# Mutating a nanobody against an EthD domain-containing protein

Target, an EthD domain-containing protein: MLGSKPYLLVRASLDPSVMEDFQRWYGEIHLPHMMDIPGIVRAYRTDWTRGGTNWAAFYEFDNEESIQEALASPQARVARLDWERWLPHVSELTVEVYASLSPLPTYHHWN

Starting nanobody, numbered sequentially along its chain: QVQLQESGGGLVQPGGSLRLSCAASGFPFDKSYGSWVRQAPGEGREWVSGIDGDGSLTDYADSVKGRFTIARDNVKNTLYLLMDSLKSDDTAVYYCAKNTIGPGFIVIPFGLSWGQGTQVTVSS

Predicted structure:
């Protein structure tokens, strides 16, 4: 799954006391806003992470050519504004774009 | 370095109005989303309103919708909160906050910054 398309990784550390309300809001409000972004074709969410953050979501772009237009879209600005309401409860928020991942070549190849 | 300084708080009667200001420096203000957050005595922090970098998108907590207006002046690097029809429940310290997107569309995990706050007191 990962490594075949570019993707957006959103990681956050939320106050555990708001996590249930956050997950409900995410499904009802934020996910629809994210899926409205042109070029976003699939989303994945995890309820559990390990390390410094306790929430993450992944969003696949259709292709590398669509990334800049997607992130500059009015829809992306709406989705980014969505996070402001959670700032009192967020200690970490990271948004990253990753290019497609490809397997390394096999070095056991003899010609 | 990032600096945020709130001002404009004070004592007002119910139904009154105030304008809060947040002077910002040390970062690309027009690239940053801005927010107002408040904290009443004995309560947790409550998000009040947010605005995008050019001011074209705004959002409000249900408790203040229709009464408060967020705005920004990107020439003066200042964020505003216009508060009308104030109620006793609006009594709180008000903070401005920014969250800046870093290079390459990355939101830096510690790009969140707060001012020192301005007290708003709504009482008879």
């Amino acid at each position: 799954m990962l490594g075949s398309k570019p993707y957006l990784l959103v990681r956050a550390s939320l106050d555990p006391s708001v996590m249930e309300d956050f997950q409900r809001w995410y499904g009802e409000i934020h996910l629809p806003h994210m899926m409205d972004i042109p070029g976003i074709v699939r989303a994945y969410r995890t309820d559990w992470t390990r390390g410094g953050t306790n929430w993450a979501a992944f969003y696949e772009f259709d292709n590398e050519e669509s990334i800049q237009e997607a992130l500059a879209s009015p829809q992306a600005r709406v989705a980014r504004l969505d996070w402001e309401r959670w700032l009192p409860h967020v200690s970490e928020l990271t948004v990253e774009v990753y290019a497609s991942l490809s397997p390394l070549p096999t070095y056991h190849h003899w010609n | 370095q990032v600096q945020l300084q709130e001002s404009g708080g004070g004592l007002v009667q119910p139904g009154g109005s105030l304008r809060l200001s947040c002077a910002a420096s040390g970062f690309p203000f027009d690239k940053s989303y801005g927010s107002w957050v408040r904290q009443a005595p004995g309560e947790g922090r409550e998000w009040v309103s947010g605005i995008d970098g050019d001011g074209s998108l705004t959002d409000y907590a249900d408790s203040v919708k229709g009464r408060f207006t967020i705005a920004r002046d990107n020439v003066k690097n200042t964020l505003y909160l216009l508060m009308d029809s104030l109620k006793s429940d609006d009594t709180a310290v008000y903070y401005c906050a920014k969250n800046t997107i870093g290079p390459g569309f990355i939101v830096i995990p510690f790009g969140l910054s707060w001012g020192q706050g301005t007290q708003v007191t709504v009482s008879s």

All structures and binding effects here are predicted by a model, not measured in a laboratory.

## 1. Leu57 to His

Problem: Can mutating the binder's Leu57 to His, in CDR2, be regarded as beneficial relative to the starting design, our first reference?

Solution: No, it is predicted to be highly detrimental. Leucine packs against Arg77 and Val78 on a target helix, whereas the more polar histidine leaves the nanobody without a reliable pose.

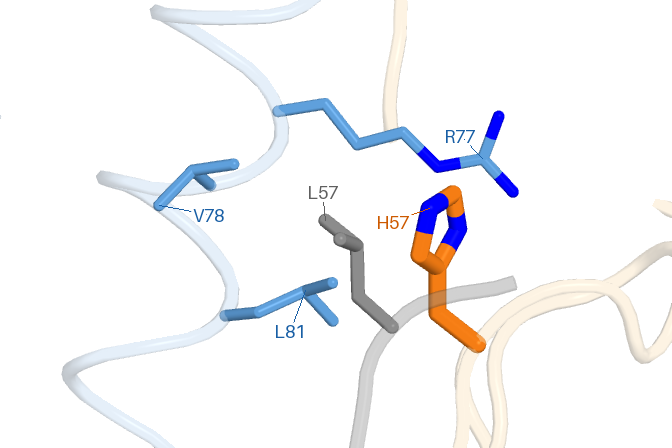
Leu57 (gray) to His (orange), with target Arg77, Val78 and Leu81 in blue. The close-ups each come from a single predicted structure, whose polar contacts are dashed; some don't hold up in repeat predictions, and the text doesn't count them.

## 2. Leu57 to Ala

Problem: Is it true that Leu57 to Ala would leave binding unaffected?

Solution: No, predicted binding drops sharply, and the mutant's placement is uncertain. Alanine is nonpolar but probably too short to cover target Arg77 and Val78 as leucine does.

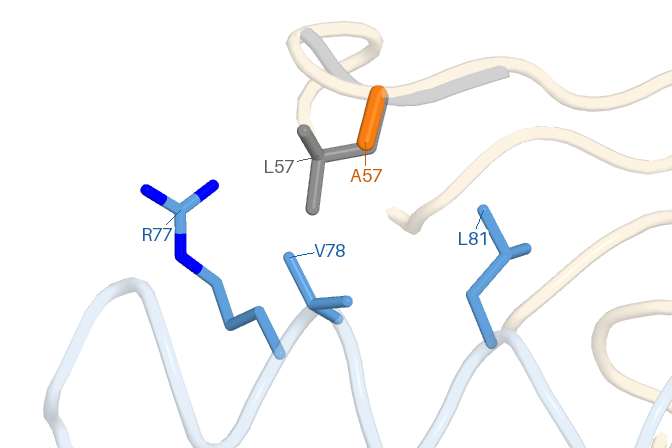
Leu57 to Ala, laid onto the reference pose, beside target Arg77, Val78 and Leu81.

## 3. Asn99 to Asp

Problem: Determine whether the CDR3 mutant Asn99 to Asp retains, exceeds or falls short of the reference's binding.

Solution: It is predicted to fall far short. Asparagine grazes target Arg80, Glu84 and Leu87, while aspartate yields no convincing complex. The side chains are similar in size, so repulsion from Glu84 is a plausible cause.

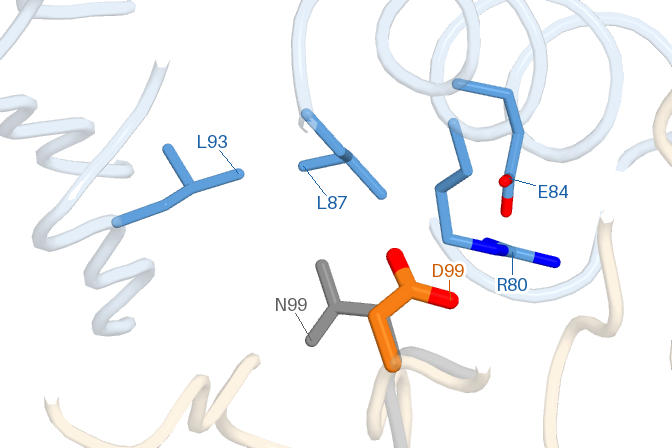
Asn99 to Asp, with target Arg80, Glu84, Leu87 and Leu93.

## 4. Leu57 to Asp

Problem: Can Leu57 to Asp be considered helpful for engaging the target?

Solution: No, the model finds it very harmful. Packing against target Arg77 and Val78 gives way to an unsettled pose. Although aspartate could pair with arginine, nonpolar contact seems to matter more here.

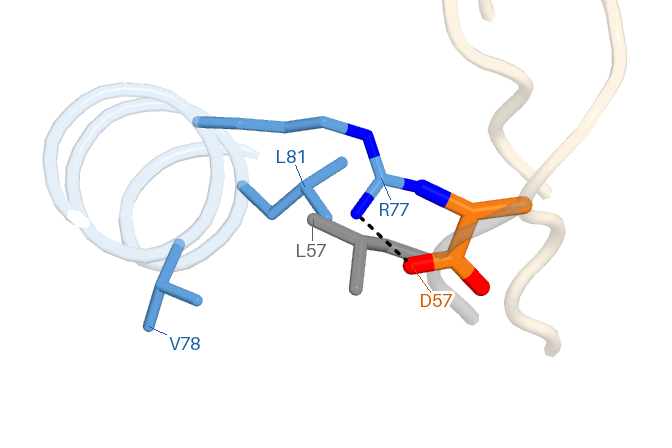
Leu57 to Asp, near target Arg77, Val78 and Leu81.

## 5. Leu57 to Phe

Problem: Is it true that Leu57 to Phe would make no difference to binding?

Solution: No, expected binding falls steeply, and no dependable pose emerges. Phenylalanine is hydrophobic, but broader and more rigid than leucine. Taken with histidine, alanine and aspartate, this suggests that target Arg77 and Val78 suit a medium-sized aliphatic partner.

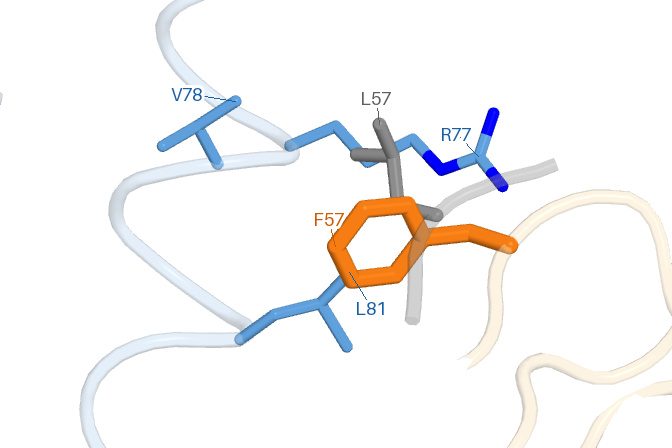
Leu57 to Phe, near target Arg77, Val78 and Leu81.

## 6. Asp52 to Ile

Problem: Determine whether the CDR2 mutant Asp52 to Ile matches, surpasses or trails the reference.

Solution: It trails far behind in predicted binding. Aspartate forms a salt bridge with target Arg77. Isoleucine cannot, which may be why the mutant has no clear placement.

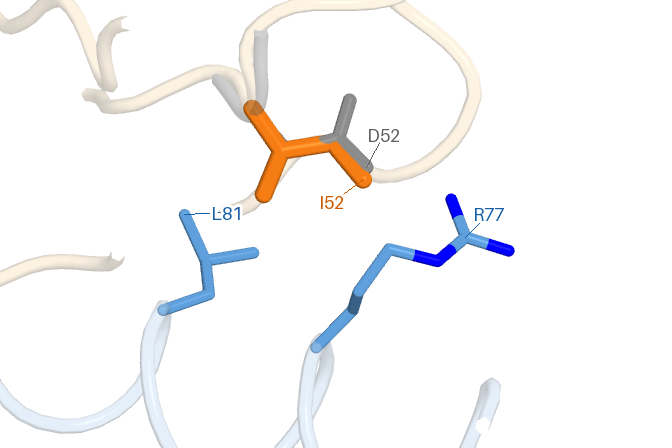
Asp52 to Ile, laid onto the reference pose, beside target Arg77 and Leu81.

## 7. Pro109 to Lys

Problem: Can Pro109 to Lys, in CDR3, be regarded as beneficial?

Solution: No, it is predicted to be about neutral, and the reference stays. Proline brushes target Leu93, and lysine only skims Leu93 and Thr94, apparently adding little. Elsewhere, binder Arg45 loses its packing against target Pro88.

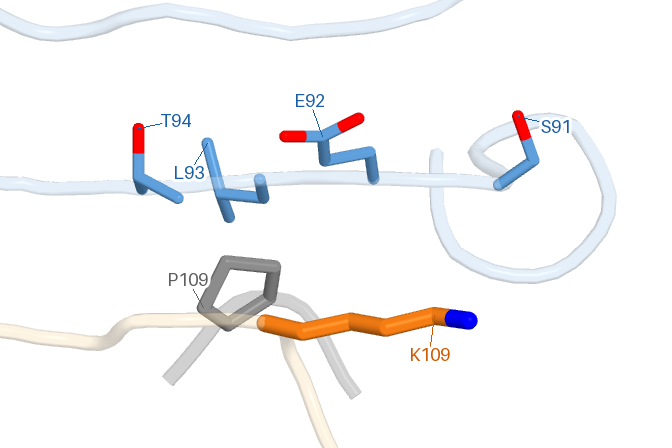
Pro109 to Lys, with target Ser91, Glu92, Leu93 and Thr94.

## 8. Ser35 to Arg

Problem: Is it true that Ser35 to Arg, in CDR1, would leave binding unchanged?

Solution: No, modelled binding drops greatly. Serine hydrogen-bonds to target Glu84, while arginine gives no trustworthy pose. Despite its complementary charge, it is probably too large for the space.

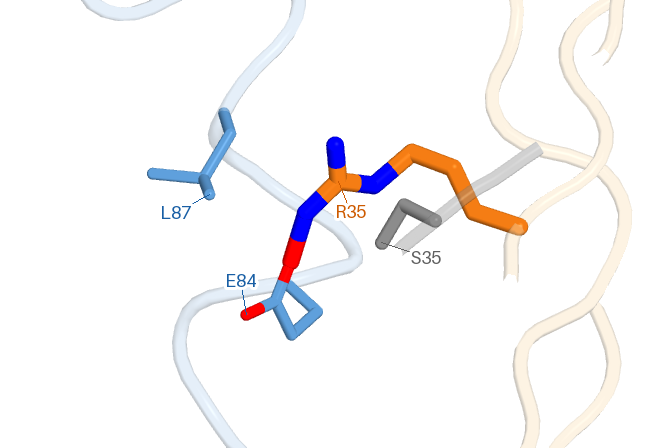
Ser35 to Arg, with target Glu84 and Leu87.

## 9. Gly34 to Met

Problem: Determine whether the CDR1 mutant Gly34 to Met retains, exceeds or falls short of the reference's binding.

Solution: It falls far short in the prediction. Glycine makes only glancing contact with target Glu84, and the mutant cannot be placed reliably. The contacts do not explain the loss, though added bulk might disturb the nanobody itself.

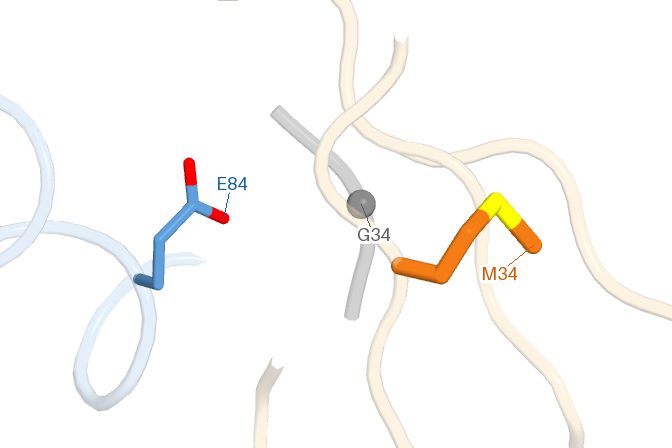
Gly34 to Met, with target Glu84.

## 10. Tyr33 to Ala

Problem: Can Tyr33 to Ala, in CDR1, be counted as beneficial?

Solution: No, it is predicted to be detrimental, though less so than the earlier losses. Tyrosine hydrogen-bonds to the backbone of target Arg77 and lies against Arg80, Leu81 and Glu84. Alanine keeps only the Glu84 contact, suggesting that tyrosine's reach along the helix matters.

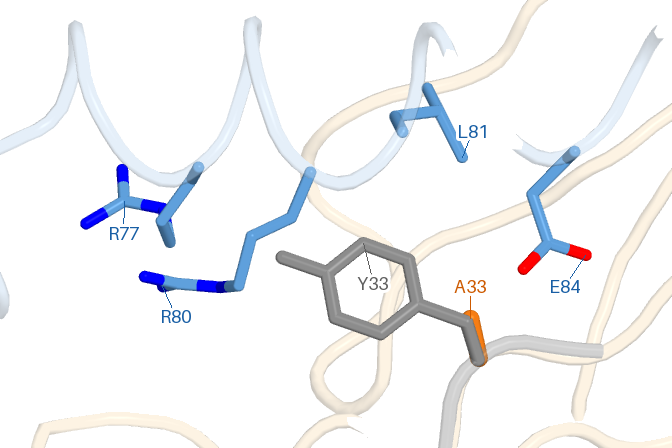
Tyr33 to Ala, with target Arg77, Arg80, Leu81 and Glu84.

## 11. Ser35 to Lys

Problem: Is it true that Ser35 to Lys would leave binding unaffected?

Solution: No, computed binding declines severely. Serine's hydrogen bond to target Glu84 is removed, and the pose becomes doubtful. Like arginine, lysine seems too long for this site.

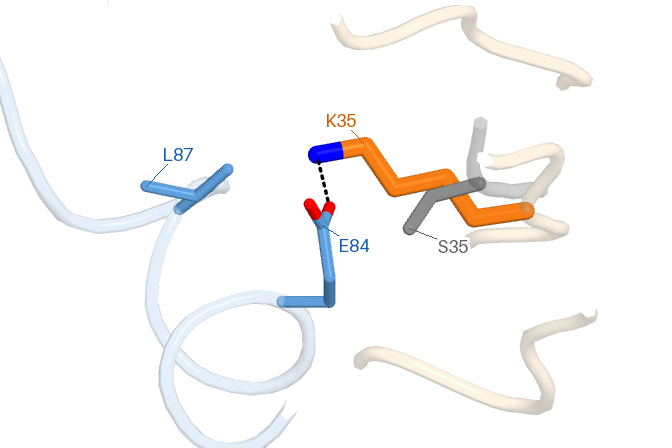
Ser35 to Lys, with target Glu84 and Leu87.

## 12. Val107 to Thr

Problem: Determine whether the CDR3 mutant Val107 to Thr matches, exceeds or trails the reference.

Solution: It exceeds it in predicted binding and becomes the new reference. Valine lightly touches target Thr94 and Val95, whereas threonine hydrogen-bonds to the backbone of Val95, in a strand. Gaining a hydroxyl at similar size probably explains the improvement, which comes even though binder Arg45 stops packing against target Pro88.

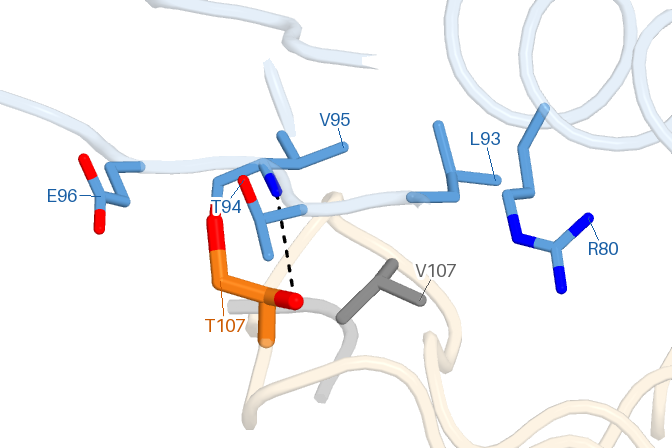
Val107 to Thr, with target Arg80, Leu93, Thr94, Val95 and Glu96.

## 13. Pro109 to Val

Problem: With Thr107 in place, can Pro109 to Val be regarded as beneficial?

Solution: No, it is predicted to be strongly detrimental. Both side chains merely graze target Leu93, but other contacts shift. Binder Phe105 and Phe110 gain packing against target Tyr98 and Leu87, respectively. Meanwhile, binder Val37 and Ile101 lose packing against target Pro88 and Arg80, and binder Ser56 loses a hydrogen bond to target Arg77. Since lysine is tolerated in the starting design, valine's branching may be what unsettles the loop.

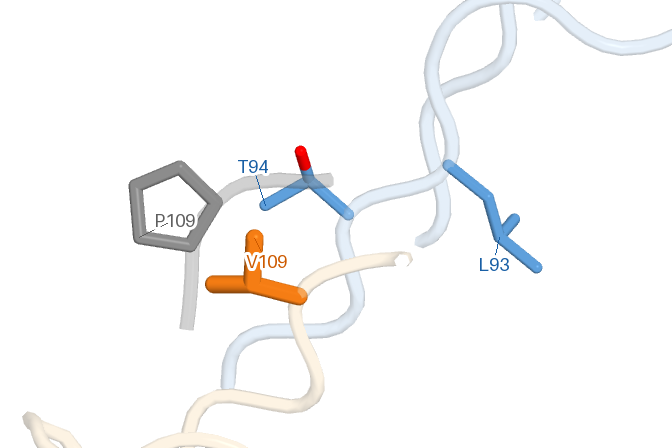
Pro109 to Val, with target Leu93 and Thr94.

## 14. Phe110 to Ile

Problem: Is it true that Phe110 to Ile, in CDR3, would leave binding as it is?

Solution: No, predicted binding drops sharply. Both side chains rest against target Val90, Ser91, Glu92 and Leu93, so the contacts do not account for the difference.

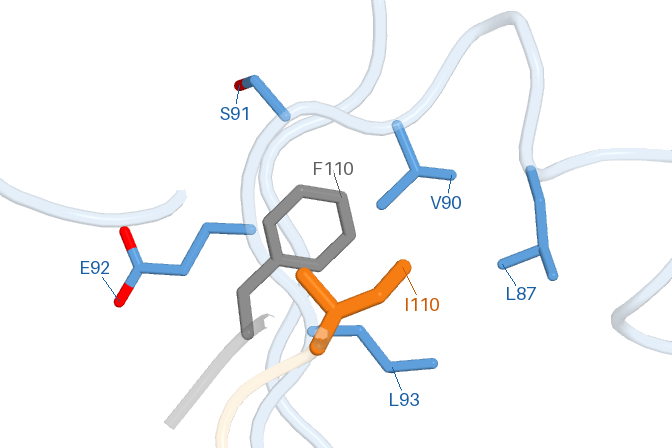
Phe110 to Ile, with target Leu87, Val90, Ser91, Glu92 and Leu93.

## 15. Ser35 to Lys, alongside Thr107

Problem: Determine whether Ser35 to Lys, now combined with Thr107, retains, exceeds or falls short of the reference's binding.

Solution: It again falls far short in the model. Replacing the serine that hydrogen-bonds to target Glu84 leaves no credible pose, so Thr107 apparently cannot offset the suspected crowding.

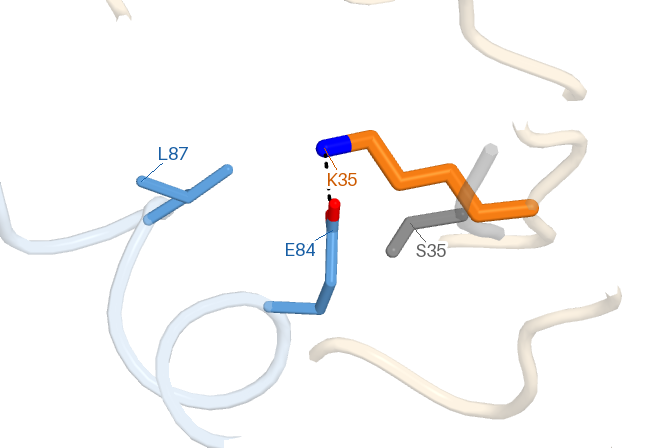
Ser35 to Lys in the Thr107 design, with target Glu84 and Leu87.

## 16. Gly53 to Asp

Problem: Can Gly53 to Asp, in CDR2, be considered beneficial?

Solution: Yes, it is predicted to be beneficial, and it joins Thr107 in the new reference. Glycine has no consistent target contact, whereas aspartate forms a salt bridge with target Arg77. This charge pairing appears to outweigh the loss of binder Ser56's hydrogen bond to that arginine, and of packing by binder Phe105 and Leu112 against target Leu71 and Leu87, respectively.

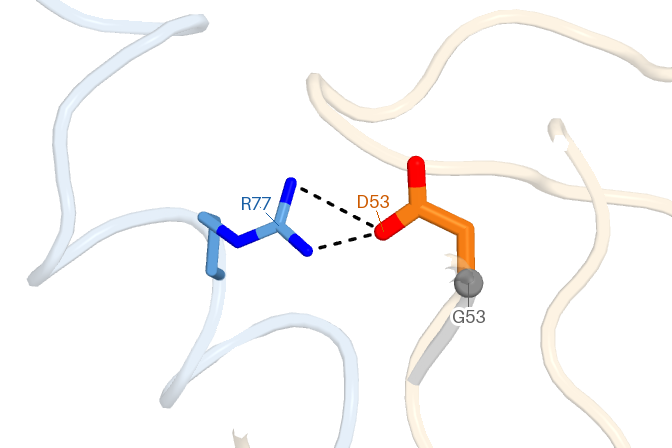
Gly53 to Asp, with target Arg77.

## 17. Phe110 to Ile, alongside Asp53 and Thr107

Problem: Is it true that Phe110 to Ile would leave this reference's binding unaffected?

Solution: No, expected binding falls steeply. Here neither side chain keeps a lasting contact with the target, so the effect is probably indirect, through the shape of CDR3. Binder Ile101 loses its backbone hydrogen bond to target Arg80 and its packing against Leu93, and binder Asn99 stops packing against target Arg80. New contacts from binder Phe105 and Leu112 to target Val97 and Leu87 apparently do not compensate.

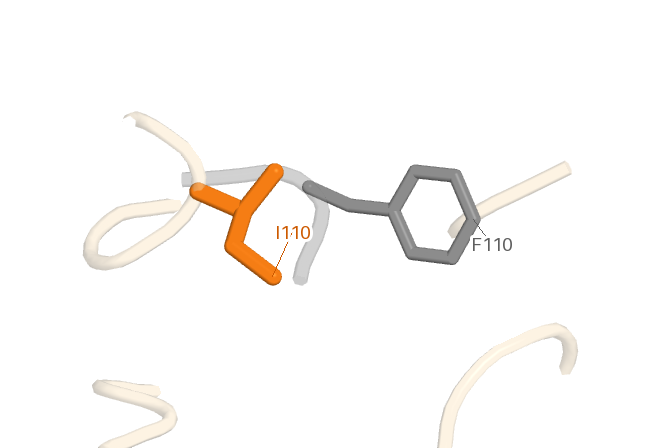
Phe110 to Ile, with the reference binder laid onto the new pose and no target residue close enough to draw.

## What this target wants from a binder

The best design carries Gly53 to Asp and Val107 to Thr. It is predicted to bind far better than the starting nanobody, with a confidently modelled interface.

Final nanobody: QVQLQESGGGLVQPGGSLRLSCAASGFPFDKSYGSWVRQAPGEGREWVSGIDDDGSLTDYADSVKGRFTIARDNVKNTLYLLMDSLKSDDTAVYYCAKNTIGPGFITIPFGLSWGQGTQVTVSS

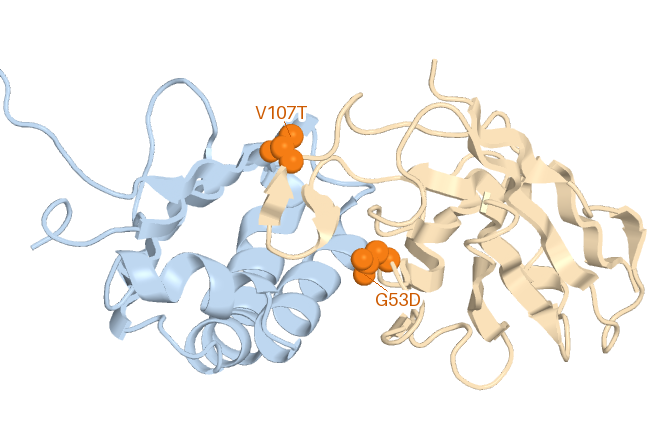
The final complex, with the target pale blue, the binder pale orange, and binder Asp53 and Thr107 as orange spheres.

The predictions favor acidic side chains around target Arg77, which forms salt bridges with binder Asp52, Asp53 and Asp54. Nearby, they favor an aliphatic leucine at binder position 57 and a large aromatic tyrosine at 33. Target Glu84 appears to prefer compact, neutral hydrogen-bonding partners, binder Ser35 and Asn99. Further along CDR3, the predictions favor a hydroxyl at 107, for the target's strand backbone, and keeping phenylalanine at 110.

Other binder positions carry the modelled interface but are untested. Val37, Arg45 and Trp47 meet target Pro88, binder Asp59 pairs with target Arg85, and the binder's hydrophobic Ile101 and Phe105 cover target Arg80 and Val95.

In the binder, the predictions argue against long basic side chains at 35, aspartate at 57 or 99, methionine at 34, valine at 109 and isoleucine at 52 or 110. They also suggest that a nearby opposite charge is not enough to justify a mutation, and that a residue with little target contact is not necessarily free to change.